Editing a nanobody against HypA

Our target is the hydrogenase maturation factor HypA from Gammaproteobacteria: MHELSLCRALIDQLQQQAAVSGFSRVTQIWLEVGVLAAVVPEAMQFGFEAASHGTLAQGAQLHIIRLPAEAYCRACGVKTDIQQRYQPCPHCGEFQLEVVSGETLSVRELEVE

Our starting nanobody, numbered sequentially along its chain, is: QVQLQESGGGLVQAGGSLRLSCAASGSISSINDVGWYRQAPGKQRELVAVIDLLSIEYADSVKGRFTISRDNAKNTVYLQMDSLRPEDTAVYYCNAKNFINGRREYWGQGTQVTVSS

In silico complex, binder last:
Amino acid sequence: MHELSLCRALIDQLQQQAAVSGFSRVTQIWLEVGVLAAVVPEAMQFGFEAASHGTLAQGAQLHIIRLPAEAYCRACGVKTDIQQRYQPCPHCGEFQLEVVSGETLSVRELEVE
Amino acid sequence: QVQLQESGGGLVQAGGSLRLSCAASGSISSINDVGWYRQAPGKQRELVAVIDLLSIEYADSVKGRFTISRDNAKNTVYLQMDSLRPEDTAVYYCNAKNFINGRREYWGQGTQVTVSS
């Protein structure tokens, strides 16, 4: 499962960060998930629960924050929210959108001990 | 606290290259996100590139032309800008975030990049 692999990568990074930042347990995680990131929130919750067992993140609460995607239209110069990577500009109808944000998953905040 | 100072901006012809540097003072070892943003006249500040815990993200408009990197030993973040276009003309800002037990965000003063035809 794609989401499970992402959860494993996240927990590996948290383990590395624990050594650098001097914490031993993660209690809460806030993830920002862009609409274009191709991530299913329920699958992330399930994958996180599975991947976190026996790790510093076991029992941690995962909060998923959905973010809109934004794009800049090269034809008419407007910046607009979009729902799909390859859609026409809502303002002018041209297929000239350049995605500015909304394609990734990132950590917004951690609570640790 | 972290203070950020950009350098390396300037005037360059289209097709040319620049390397921006962002020197951090203070402790950066616990900084979890580092990145570059830009603001062109009349536009809102937009993401150019960011290194976070999970990935490196680039704006579509710069993919394949710009490379972000980080040298923790030197407390420095870089943006290598190749194949520059007039549309890349903007003030470029360095950004750093710590998000452990709260969020702290730091911005540099900005450096001007001007790309002429």

Every structure and every effect on binding here comes from computation, and none from experiment.

We begin with L54E in the nanobody's CDR2, where the leucine rests against target L10 and L105. The design is a far poorer predicted binder. It cannot be placed reliably on HypA, so we have no new contacts to inspect. A charged carboxylate is probably costly to bury between leucines, which offer nothing to replace the water it loses.

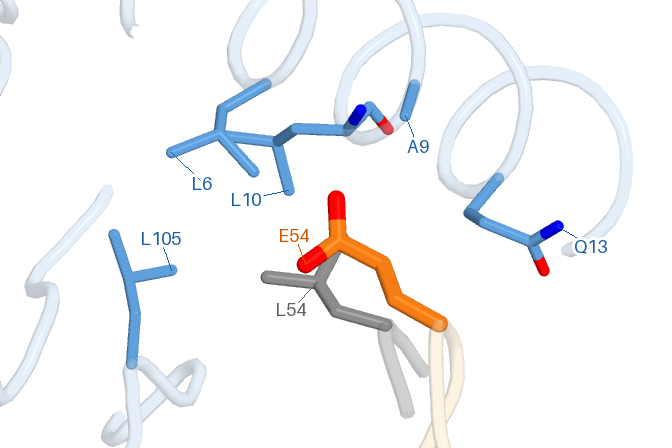
L54E laid onto the earlier pose, with the old side chain gray, the new one orange and target residues, including L10 and L105, blue. These views use one predicted model apiece and draw its polar contacts as dashes; the discussion ignores those that don't recur across predictions.

Back on the starting design, we pair E57M with N101Q. E57, in CDR2, touches and hydrogen-bonds to target T104. N101, in CDR3, shares a backbone hydrogen bond with target L110 and also bonds to the backbone of V112. Predicted affinity is much lower, and no dependable binding mode emerges. Methionine lacks glutamate's polar tip and glutamine may overreach, but we cannot separate the two effects.

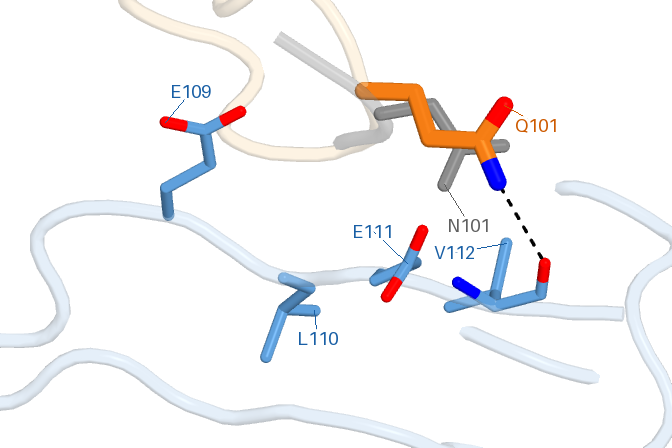
N101Q beside target residues E109 through V112.

Next comes G102P, at a CDR3 glycine whose backbone hydrogen-bonds to target E109. This edit is predicted to be strongly deleterious. The geometry of the complex becomes uncertain. Proline has no amide hydrogen to donate and restricts the backbone, so it could spoil either the bond or the shape of the loop.

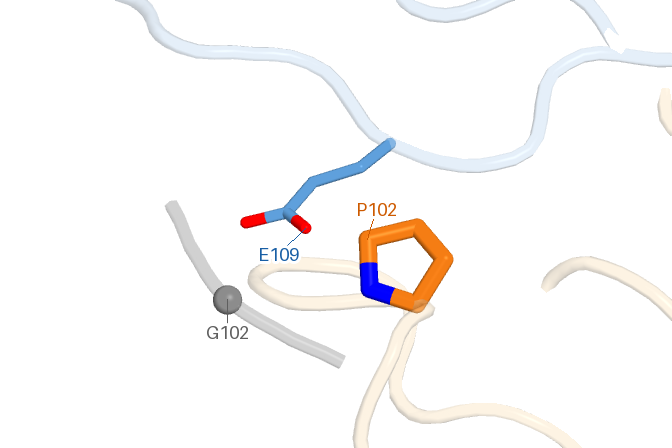
G102P laid onto the earlier pose, near target E109.

G102R puts arginine in place of that same glycine facing target E109. The design is inferior by the score, though less severely. Arginine only grazes E109, and the backbone bond is gone. Opposite charges might seem a natural match, but glycine's small size and flexibility apparently matter more.

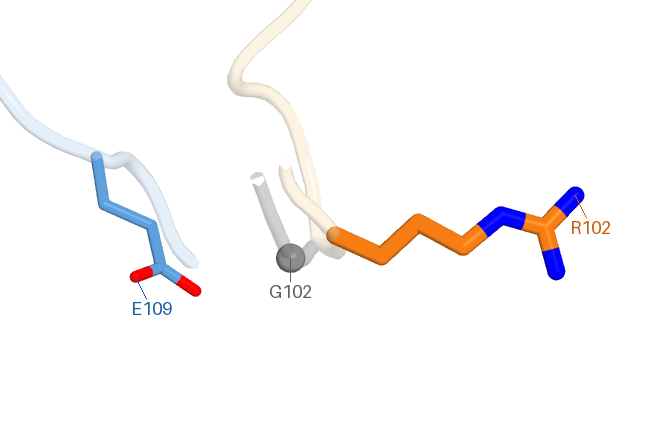
G102R with target E109.

Now consider D52K in CDR2, where the aspartate hardly reaches target L105 and S106. The edit is expected to enhance affinity. Lysine settles against S106, plausibly because its longer side chain spans a gap, and the change of charge may also help. We carry D52K forward in the best design so far.

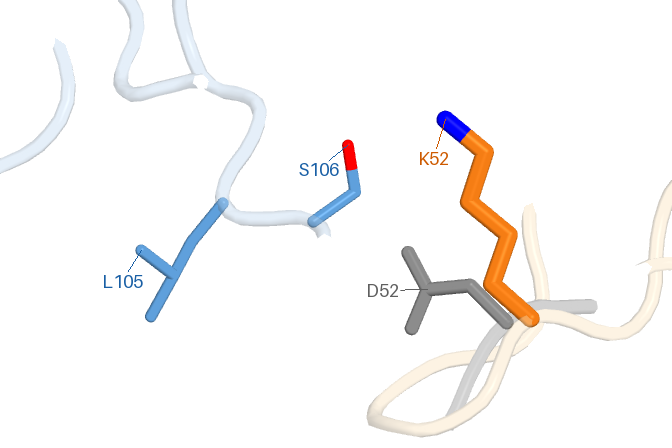
D52K next to target L105 and S106.

To this we add L54F and N101G. Here L54 contacts target L10, while N101 holds its hydrogen bonds to the backbone of target L110 and V112. The result is a much poorer predicted binder, with no trustworthy placement on the target. The ring may crowd its site and the glycine may loosen CDR3; either or both could be responsible.

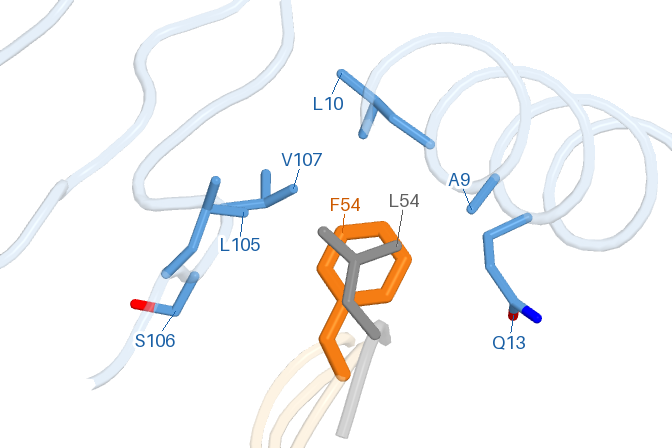
L54F among target residues including A9, L10 and L105.

What about N101Y alone, replacing the asparagine that bonds to target L110 and V112? Predicted affinity is far lower. Tyrosine lies against V112 but keeps neither hydrogen bond, and its neighbors I100 and R103 lose their packing against target V112 and E109. Farther off, L54 gains target A9 while S29 loses V20. It seems that bulk cannot substitute for precise bonding to this strand.

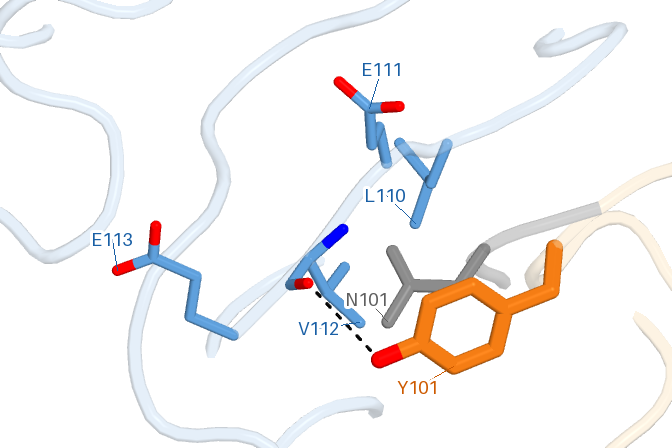
N101Y alongside target residues L110 through E113.

We then combine S55I with G102A. S55, in CDR2, has no consistent partner, and G102 has its backbone bond to target E109. Together they are expected to reduce affinity. Isoleucine finds target T104 and L105, but alanine loses the E109 bond, and the nanobody's S29 leaves target V20. The other edits at 102 make alanine the likelier cause, although this design does not isolate it.

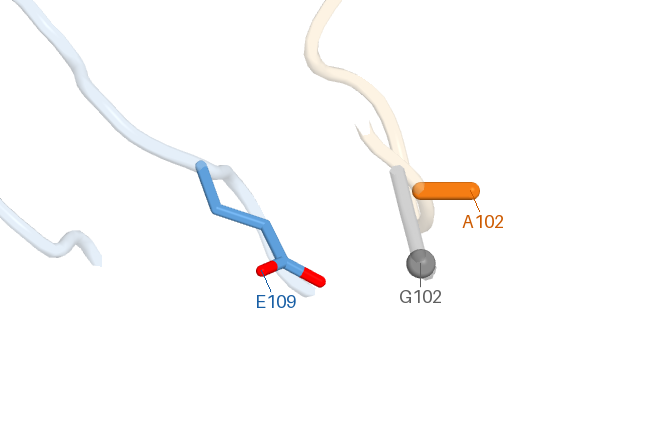
G102A near target E109.

With K52V we revisit the lysine lying against target S106. This design is inferior by the score to the best design so far, so lysine stays. Valine still touches S106, which suggests that this contact alone does not explain lysine's advantage. Among other shifts, the nanobody's S29 loses target V20, and its E57 comes near the similarly charged target E103. Lysine's length, its positive charge or both may be what counts.

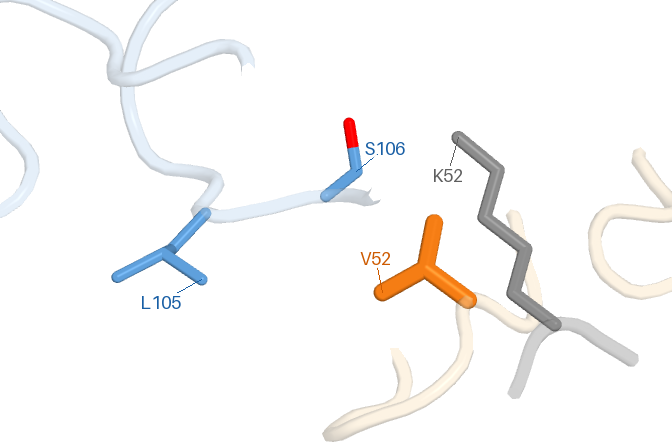
K52V with target L105 and S106.

The next design joins N32M in CDR1 to I100L in CDR3. N32 hydrogen-bonds to target Q17, and I100 sits against target F23 and V112. The pair is predicted to be about neutral, and we leave it behind. Methionine trades the bond for packing against Q17, while leucine keeps F23 and exchanges V112 for L110. These may be even trades, or a gain may cancel a loss.

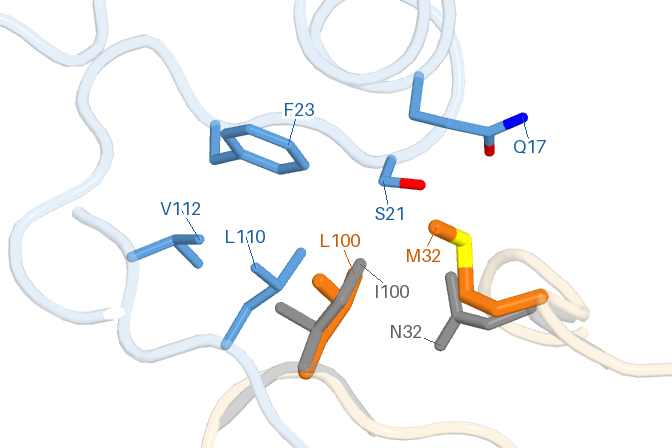
I100L and N32M with target Q17, S21, F23, L110 and V112.

Now take L53F with F99P. L53, in CDR2, touches target Q13 and V107. F99, in CDR3, lies along target V107 through L110 and shares a backbone hydrogen bond with L110. This is a better predicted binder, and both edits enter the best design so far.

The new phenylalanine spans target A9 and L10 on the helix and L105 through V107 on the strand, adding a backbone bond to L105. Proline gives up target R108 but keeps the L110 bond, as it can still accept through its carbonyl. Packing of S29 against target V20 and of L54 against target L10 is lost, but in CDR1, S29 and I31 now engage target Q17 and S30 bonds to Q13. Perhaps the ring fills the space between helix and strand while proline steadies CDR3, though neither can be credited alone.

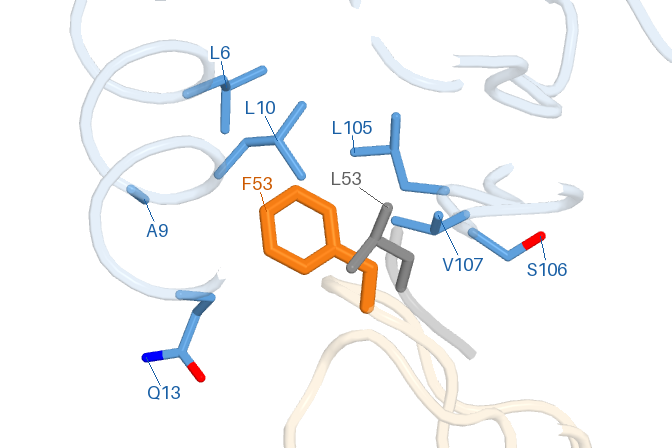
L53F, with the old binder laid onto the new pose, among target residues including A9, L10, L105 and V107.

In CDR1 we try S27R, where serine touches target V20. Predicted affinity is essentially unchanged, and we keep serine. Arginine meets the same valine and finds no new partner, so its extra length and charge appear to go unused.

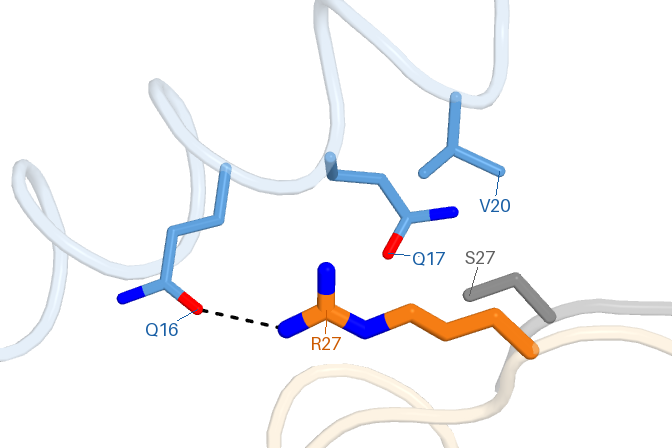
S27R near target Q16, Q17 and V20.

Then come I31L and N98V. I31, in CDR1, contacts target Q17 and V107, whereas N98, in CDR3, has no lasting contact with HypA. The pair is predicted to be beneficial, and we carry both forward. Leucine leaves V107 and nestles against Q13, L14 and Q17 on the target helix, although I100 loses target V112. V98 still has no regular partner. A closer fit to the helix could explain the gain, but so could an indirect effect of valine on CDR3.

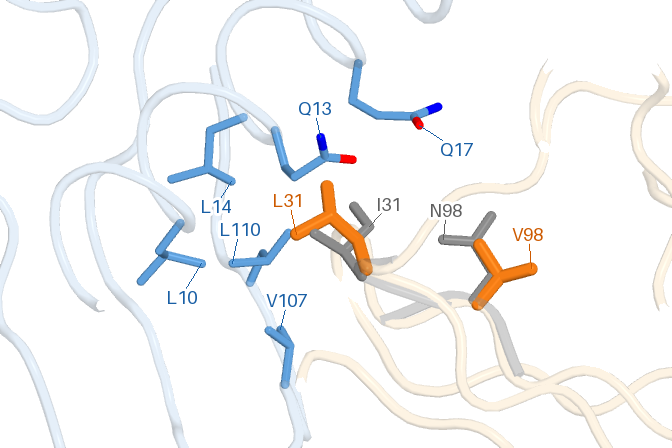
I31L and N98V with target residues including Q13, L14, Q17 and V107.

From there we make L31G and D33G in CDR1. L31 has the helix contacts just described, and D33 only brushes target S106 and V107. By the score, the design is far inferior. G31 scarcely reaches Q13, and G33 makes no stable contact. Some contacts appear elsewhere, but S30 loses its bond to target Q13 and S55 its packing against target T104. Removing leucine probably leaves a hollow, and the glycines may also make the loop too mobile.

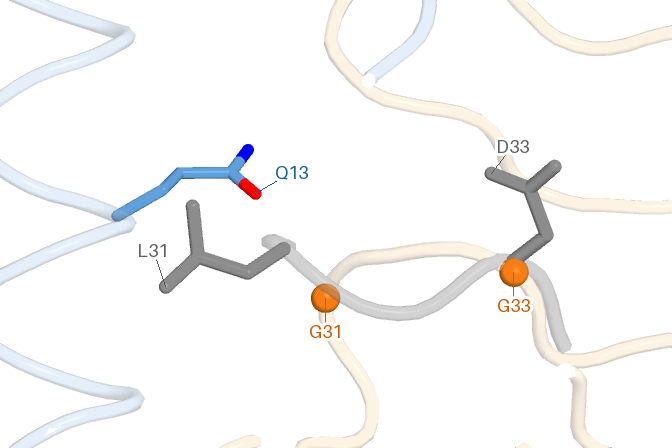
L31G and D33G, with the old binder laid onto the new pose, near target Q13.

S30D and E57Y change residues that hydrogen-bond to target Q13 and T104, respectively. Predicted affinity is lower than for the best design so far. Aspartate still touches Q13 and bonds to it through the backbone, and L31 picks up target V107, but tyrosine finds no steady partner. Losing the T104 bond is a plausible cause, though the new charge at 30 could contribute.

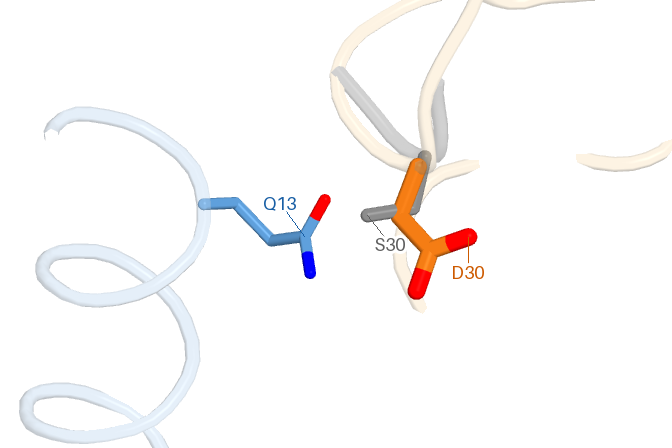
S30D beside target Q13.

We now make L54F by itself. At this stage the leucine contacts target L6 and L105 and shares a backbone hydrogen bond with L105. The edit is predicted to be deleterious. Phenylalanine keeps those interactions and even adds target A9, but neighboring F53 loses its packing against target L105 and S106 while gaining Q13. The adjacent rings may be competing for room, which shows why we look beyond the edited residue.

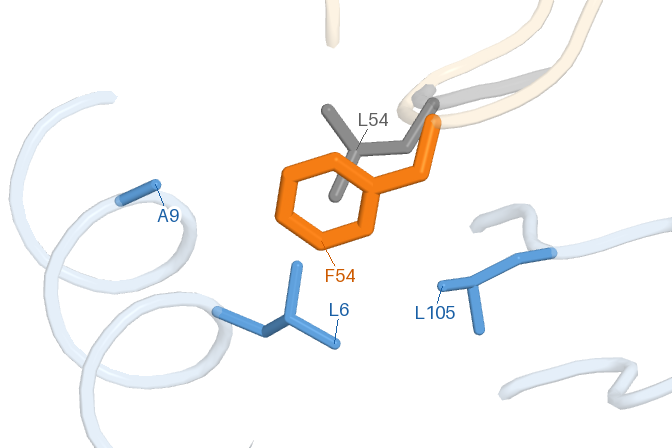
L54F with target L6, A9 and L105.

Consider K52E together with L54K. K52 leans on target S106, and L54 sits against target L6 and L105, with its backbone bond to the latter. These edits are expected to reduce affinity sharply. No reliable arrangement of the complex is found. We cannot apportion the loss, but it agrees with the earlier signs that 52 prefers lysine to an acid and that 54 tolerates charge poorly.

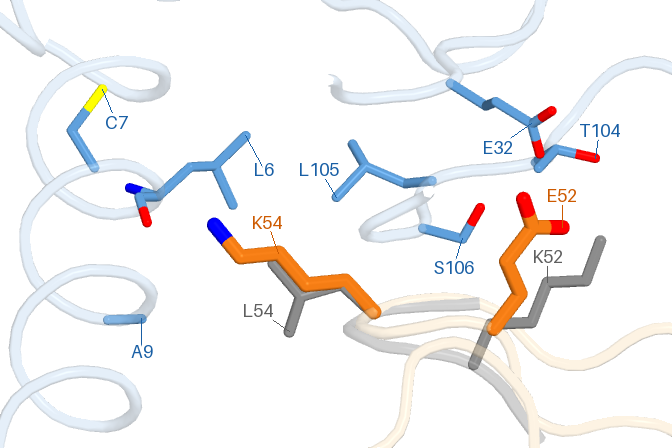
K52E and L54K laid onto the earlier pose, near target residues including L6, L105 and S106.

The best design overall therefore carries I31L, D52K, L53F, N98V and F99P. It is a far better predicted binder than the starting nanobody, and its interface is modelled with confidence.

Its sequence is: QVQLQESGGGLVQAGGSLRLSCAASGSISSLNDVGWYRQAPGKQRELVAVIKFLSIEYADSVKGRFTISRDNAKNTVYLQMDSLRPEDTAVYYCNAKVPINGRREYWGQGTQVTVSS

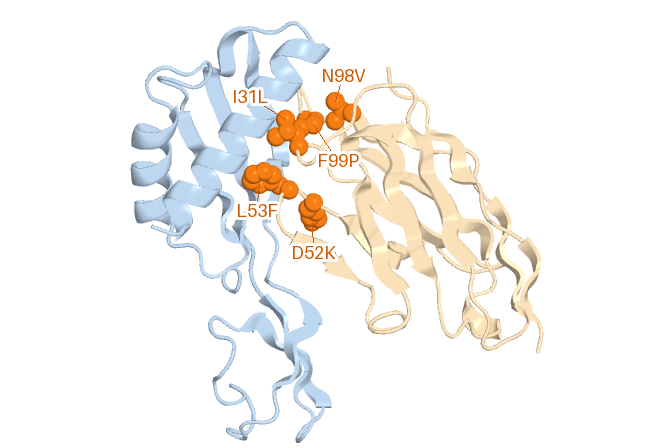
The whole final complex, with HypA pale blue, the nanobody pale orange and the side chains that differ from the start as orange spheres.

So what does HypA want from a binder? The predictions favor hydrophobic packing across its helix and strand, together with hydrogen bonds to the strand's backbone. In CDR2, that means an aromatic ring at 53 bridging target L10 and V107, leucine at 54 against target L6 and L105, and lysine at 52 beside target S106. Polar S55 and E57 add bonds to target L105 and T104.

In CDR1, the favored design sets leucine at 31 against target Q13, L14 and Q17, with serines at 29 and 30 bonding to those glutamines. In CDR3, it has proline at 99 and asparagine at 101 pairing with the backbone of target L110, and glycine at 102 bonding to target E109. Remember that the support for L31, F53, V98 and P99 comes from paired edits.

The predictions argue against charge or a bulky ring at 54, an acid or valine at 52, stripping 31 and 33 down to glycine together, and replacing N101 or G102. Position 27 appears more forgiving, as do 32 and 100 when changed as a pair. Above all, they favor side chains that fit without disturbing their neighbors or the backbone bonds along the target strand.